Side-chain edits in a nanobody against 3-aminobutyryl-CoA ammonia lyase

The target was 3-aminobutyryl-CoA ammonia lyase from Clostridium, possibly a single domain of the enzyme. Its site consisted of strands mixing charged residues with nonpolar ones, together with adjoining loops. All structures and binding changes described here were computed from modelled interfaces, and none was measured.

Target sequence: MAFVKPEKNYETMIRVRLSSGDAHYAGELVNGSHAIELMGDAATELMIMHDGNEGQCIGYDTIQFTAPMYAGDFLEVAARIIGIEGNKRKVQCRAFKIATNARIKEQDSAVDVLETPVMTSEAIATYVVPEK

The binder was a 123-residue nanobody, with the starting sequence: QVQLVESGGGLVQAGGSLRLSCTASGRTSSISLMAWFRQAPGKERDRVSAIRTSWPYTWYHDSVKGRFTISRDNAKNTVYLQMNSLKPEDTAVYYCAARDFFDYDGNGDYSYWGQGTQVTVSS

Numbering is sequential along each chain and follows no antibody scheme. Initially, the binder's CDR1 lay near target N9 and E11, CDR2 reached from R15 to the loop around E115, and CDR3 covered the strands around A78 and F96. Each design was compared with the baseline, the best design up to that point. Edited residues always belong to the binder, and the partners they contact to the target.

1. Once R52→D in CDR2 and D103→Y in CDR3 were made, the binder was predicted to grip the target more loosely than the baseline. R52 had hydrogen-bonded to the backbone of target I98 and L114, whereas D103 only grazed R94. No reliable pose emerged, but a short, acidic aspartate could hardly replace arginine's donors to backbone carbonyls.

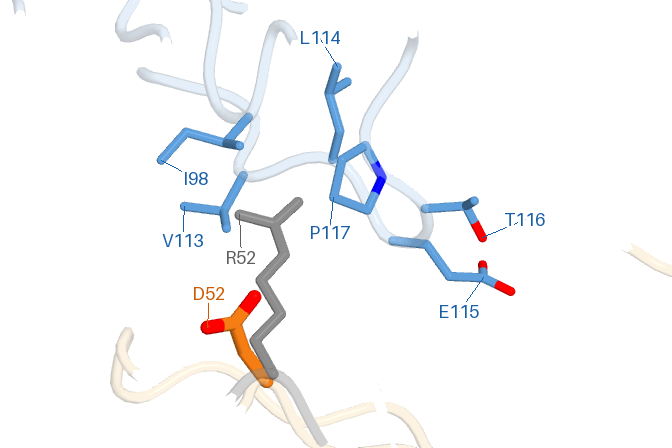
R52→D on the earlier pose near target I98, L114 and P117, with the old side chain gray, the new one orange and target residues blue. Each close-up shows one of several predicted models, with close polar atoms joined by dashes; some don't hold up in repeat predictions, and the text doesn't count them.

2. It seemed from the model that the F101→Y, F102→L variant, edited in CDR3, bound about as strongly as the baseline. Y101 added a hydrogen bond to target E76, and L102 still covered A78, A79, R80 and Q92. Hydrogen bonds were both gained and lost elsewhere, perhaps cancelling out. The edits were not kept.

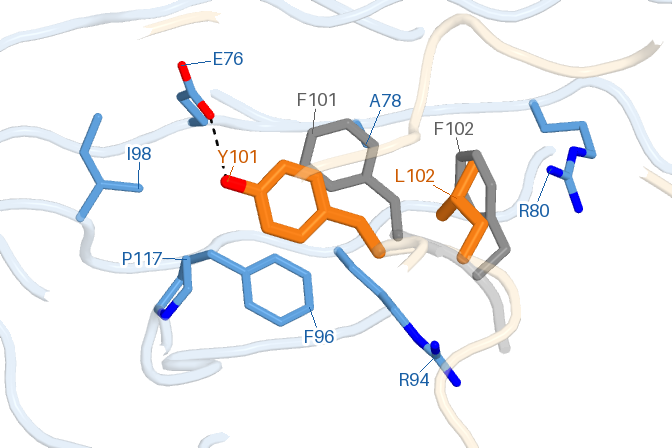
F101→Y and F102→L near target E76, A78, R80, R94 and F96.

3. In the CDR2 mutant R52→L, S54→P, predicted binding was diminished. S54 had hydrogen-bonded to target R15 and E76. No dependable pose was found; plausibly the loop needed polar groups here, which neither new side chain supplied.

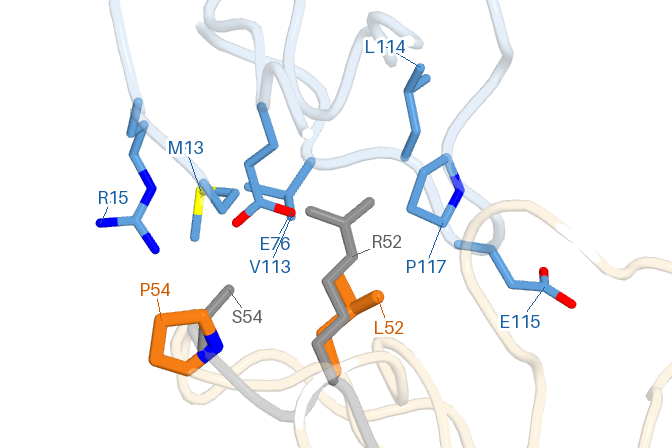
R52→L and S54→P on the earlier pose, near target R15, E76 and L114.

4. The computed effect of S54→D with Y57→F, both in CDR2, was strongly favorable. D54 replaced serine's hydrogen bonds with a salt bridge to target R15, though it lay near the acidic E76. The binder's R52 now paired with E76, so two opposite charges faced two opposite charges, a likely source of the gain. F57 retained only V113 from tyrosine's contacts with V113, L114 and E115. Neither edit was tested alone, and both entered the baseline.

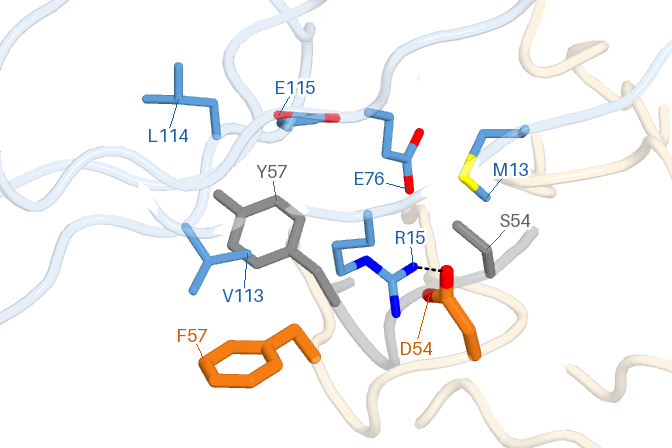
S54→D and Y57→F near target R15, E76 and V113.

5. The D100→Y, Y104→I variant altered CDR3 of this new baseline and was predicted to be much the weaker binder. Y100 packed on target E11, removing a like-charge pairing, but I104 lost even tyrosine's slight contact with R94, F96 and M119. The binder's W59 also left V113 and L114, so lost packing may have outweighed any electrostatic relief.

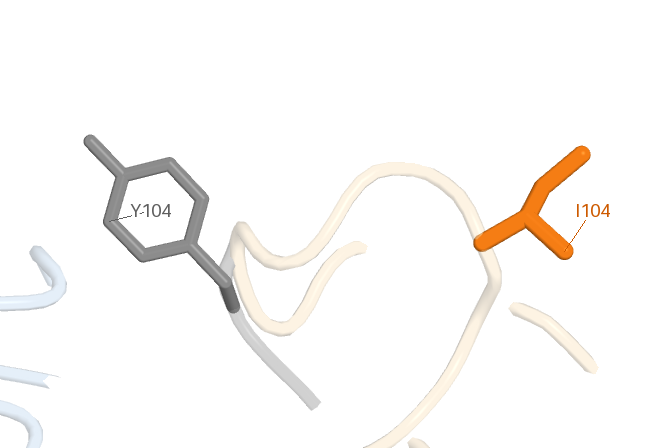
Y104→I, with the old binder laid onto the new pose and no target residue near enough to draw.

6. Owing to W59→L in CDR2 and D103→E in CDR3, the modelled complex weakened greatly. W59 had covered target V113, L114 and E115 and hydrogen-bonded to the V113 backbone; leucine reached only E115. Since position 103 stayed marginal, losing the broad indole and its donor was the likelier cause.

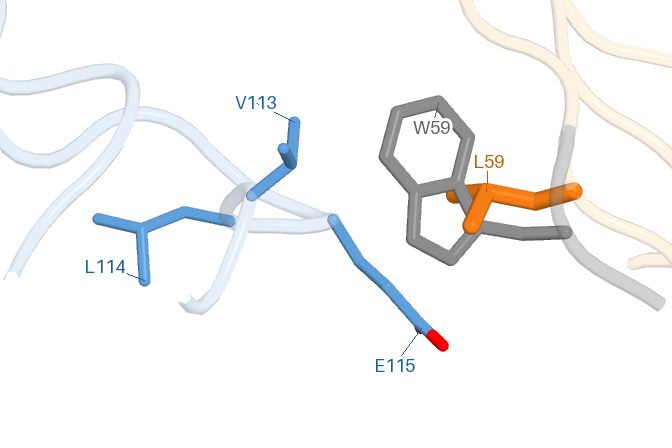
W59→L beside target V113, L114 and E115.

7. With F101→N and D103→F in CDR3, the binder was expected to hold the target far more loosely. F101 had rested on target E11, T12, M13 and A78, while D103 merely brushed R94 and F96. The variant had no trustworthy pose, though a small amide would probably cover the phenylalanine's site poorly.

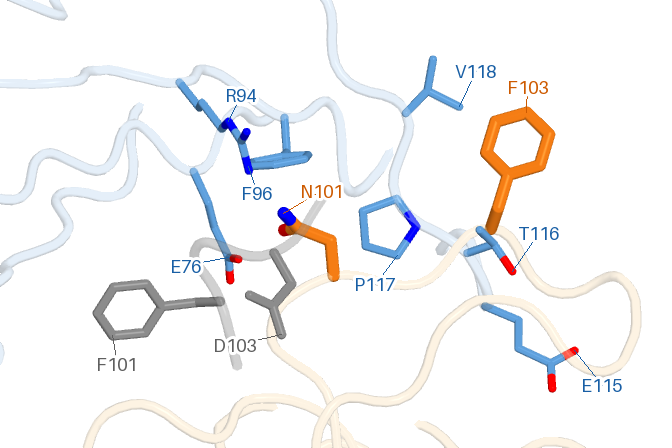
F101→N and D103→F on the earlier pose, near target E76, R94 and F96.

8. The R99→Y, F101→I variant, again in CDR3, appeared in the model to bind far less strongly. Y99 extended arginine's packing on target P117 to F96 and T116, but I101 abandoned the E11–M13 strand for F96. The pose shifted and the binder's W59 lost V113 and L114, suggesting that local gains came at the expense of the wider fit.

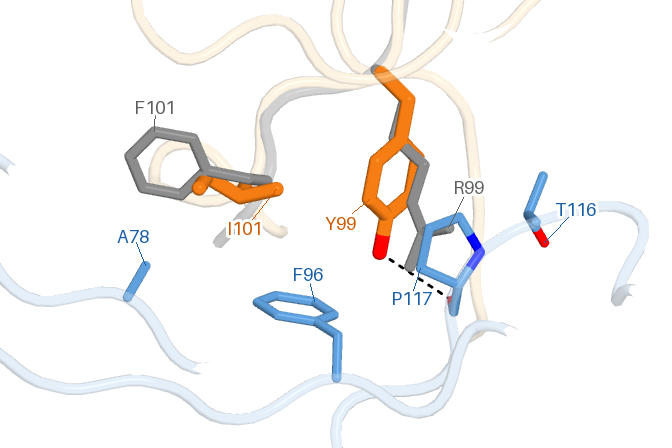
R99→Y and F101→I near target A78, F96, T116 and P117, with the old binder laid onto the new pose.

9. For the mutant combining F57→I in CDR2 with F102→D in CDR3, predicted binding fell sharply. F57 had touched target V113, and F102 had lain across A78–R80 and Q92–R94. No pose could be assigned with confidence. Despite the nearby arginines, this patch probably suited a nonpolar group better than a carboxylate.

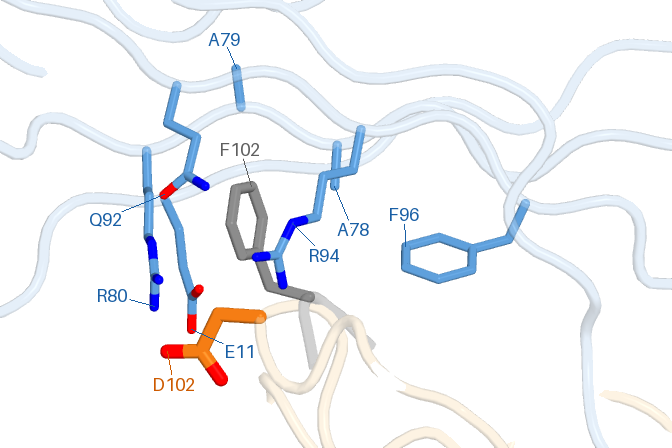
F102→D on the earlier pose, near target A78, R80, Q92 and R94.

10. The predicted effect of D54→L in CDR2 with F102→L in CDR3 was strongly unfavorable, and no convincing pose resulted. L102 had been tolerated in design 2, albeit in another background. Suspicion therefore fell on L54, which gave up the salt bridge to target R15 and put a hydrocarbon beside charged residues.

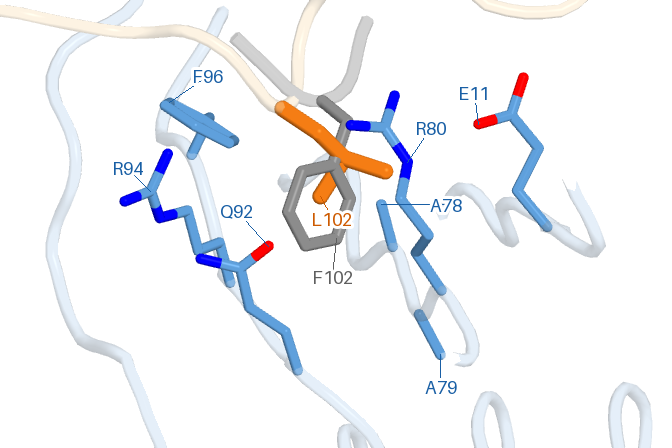
F102→L near target A78, R80, Q92 and R94.

11. Built from the baseline with L33→I in CDR1 and P56→G in CDR2, the next variant was computed to be much the stronger binder. L33 had scarcely touched target E115, whereas I33 packed on P117. Position 56 made no stable contact before or after, though glycine may have let the loop relax. The binder's R52 gained packing on I98, and its R99 hydrogen-bonded to T116 and the E115 backbone. The edits' contributions could not be separated, and both were carried forward.

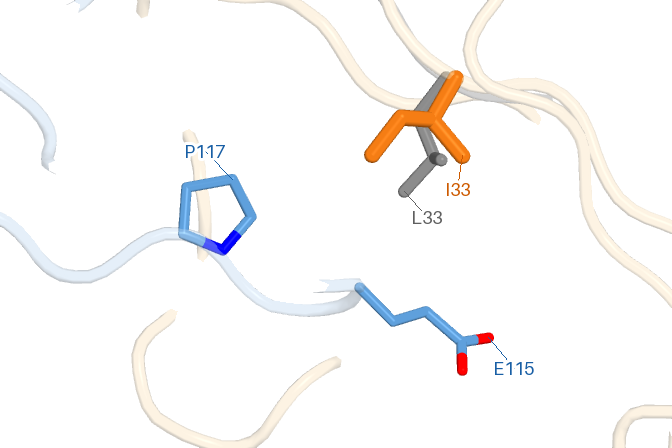
L33→I near target E115 and P117.

12. With R99→S and F101→I in CDR3, the predicted complex became far weaker. Serine, presumably too short, kept none of arginine's hydrogen bonds to target E115 and T116. I101 moved from the E11–M13 strand toward E76 and F96, and the binder's F102 lost packing on Q92 and R94.

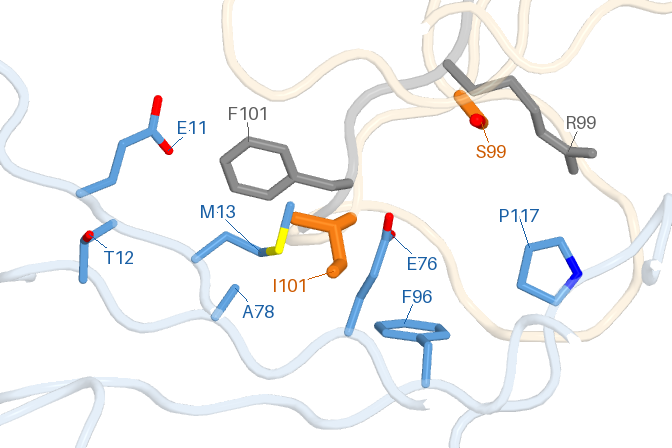
R99→S and F101→I near target E11, M13, E76, F96 and P117.

13. Once F101→I and Y104→F were made in CDR3, the modelled grip was looser than the baseline's. I101 retained only target M13. In this baseline Y104 hydrogen-bonded to E76 and packed on F96 and P117; F104, lacking the hydroxyl, moved to the A78–R80 and Q92–R94 patch. The loop apparently slipped, and the binder's R99 lost its hydrogen bonds to E115 and T116.

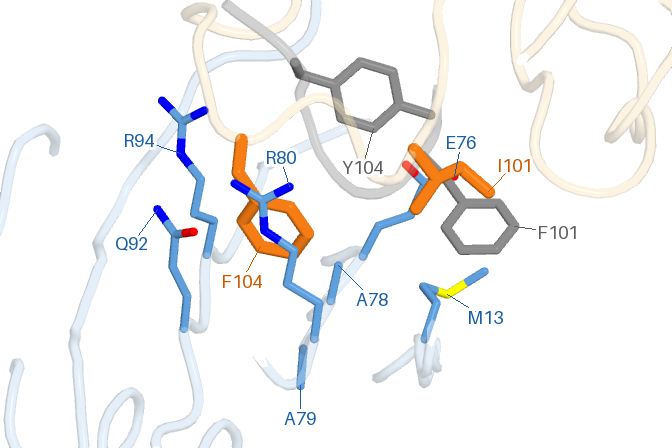
F101→I and Y104→F near target M13, E76, A78 and R94, with the old binder laid onto the new pose.

14. It seemed that the A50→H, D54→N variant, edited in CDR2, bound far less strongly in the model. H50 turned a glancing contact with target E115 into packing and a backbone hydrogen bond. N54 hydrogen-bonded to E76 but lost the R15 salt bridge, and the binder's R52 lost its bridge to E76. Dismantling these charge pairs probably cost more than histidine added.

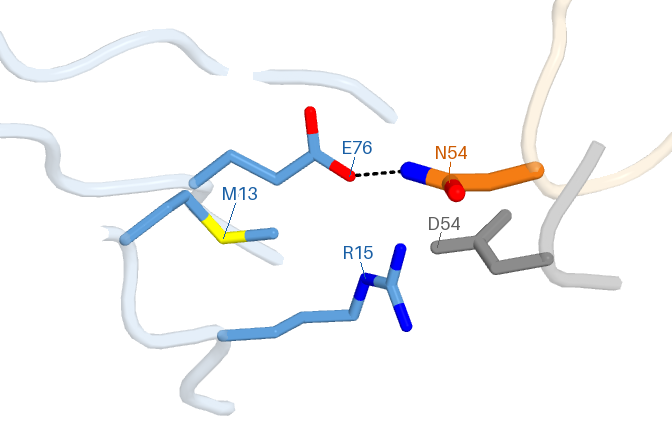
D54→N near target M13, R15 and E76.

15. In the mutant with I33→V in CDR1 and D100→L in CDR3, computed binding was reduced. The shorter valine lost target P117, and L100 escaped the like charge of E11 without finding a partner. The binder's D103 lost its salt bridge to R94 and its Y104 the hydrogen bond to E76, suggesting a less well seated CDR3.

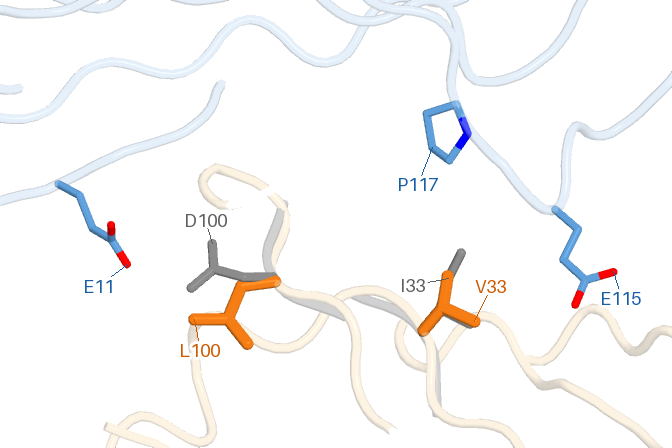
I33→V and D100→L near target E11, E115 and P117.

16. The expected effect of D54→S in CDR2 with D103→T in CDR3 was unfavorable. S54 restored hydrogen bonds to target R15 and E76 in place of the salt bridge. D103 had bridged to R80 and R94 in this baseline, whereas threonine only skimmed R94. Both edits removed an acid facing arginine, and either could account for the loss.

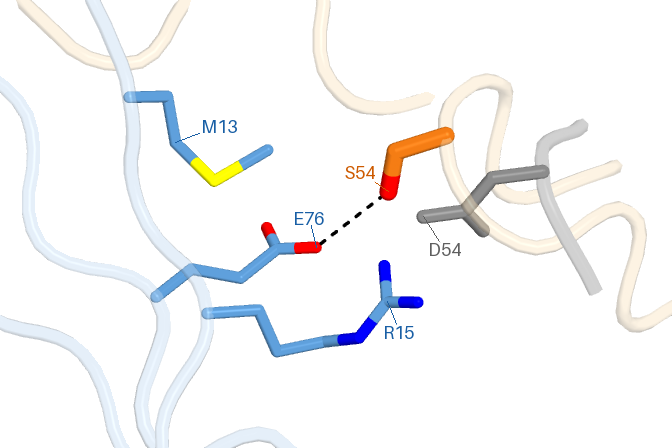
D54→S near target M13, R15 and E76.

17. The variant carrying R27→I in CDR1 and D100→F in CDR3 was predicted to be by far the weaker binder. I27 still packed on target N9 but lost the salt bridge to E11, while F100 found no lasting contact. The binder's R99 also lost its hydrogen bonds to E115 and T116. Once more, removing D100's apparent repulsion did not rescue a design.

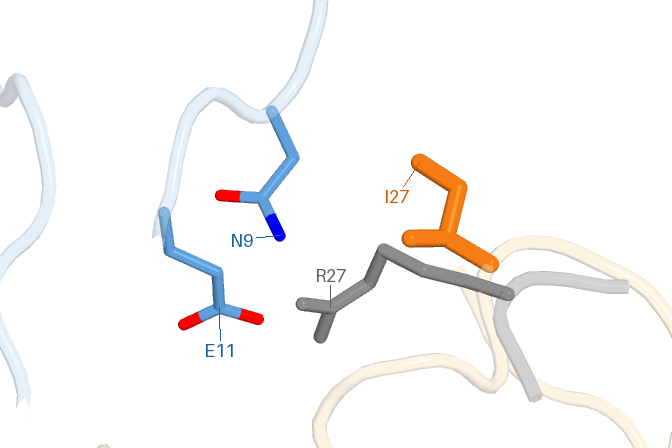
R27→I near target N9 and E11.

18. Owing to W55→D in CDR2 and F101→Y in CDR3, the computed complex weakened markedly, with no well-defined pose. W55 had spanned target R15, I98, A99 and V113, a largely nonpolar surface that aspartate could not cover. As Y101 had been tolerated in the earlier background of design 2, the tryptophan was the more probable loss.

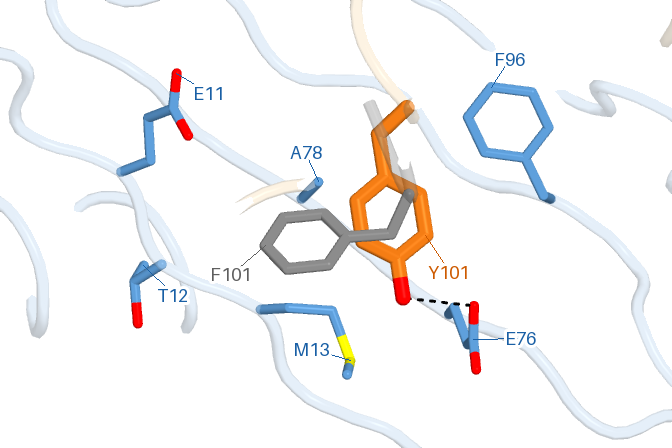
F101→Y near target E11, M13, E76, A78 and F96.

The best design overall was design 11, which carried L33→I, S54→D, P56→G and Y57→F. It was predicted to bind far better than the starting nanobody, with a confidently modelled interface.

Final sequence: QVQLVESGGGLVQAGGSLRLSCTASGRTSSISIMAWFRQAPGKERDRVSAIRTDWGFTWYHDSVKGRFTISRDNAKNTVYLQMNSLKPEDTAVYYCAARDFFDYDGNGDYSYWGQGTQVTVSS

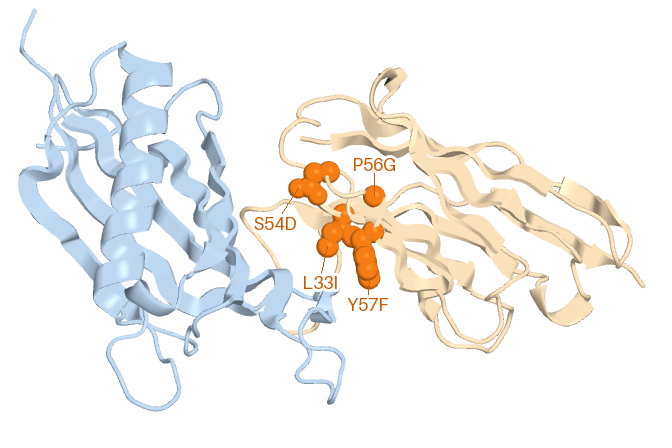
The final complex, with the target pale blue, the binder pale orange and side chains differing from the start as orange spheres.

Because edits came in pairs, preferences at single positions remain inferences. The predictions favored a binder that matched the target's charges: D54 and R52 opposite target R15 and E76, D103 opposite R80 and R94, and R27 opposite E11. They also favored broad aromatic coverage, with binder W55 on target I98 and A99, W59 along V113–E115, F101 on E11–M13, and F102 across A78–R80 and Q92–R94. Tyrosine at 101 with leucine at 102 was tolerated in the starting background. At the target's V113–P117 loop, the preferred binder offered F57 and I33 for packing and the long, hydrogen-bonding R99, with G56 nearby in CDR2 and the Y104 hydroxyl reaching target E76.

The predictions disfavored designs that neutralized the paired charges, shrank the tryptophans, put isoleucine or asparagine at 101, or placed aspartate on nonpolar patches. Nor did they reward hydrophobic replacements for binder D100, despite its proximity to target E11. A new local contact was of little predicted value when established contacts were lost around it.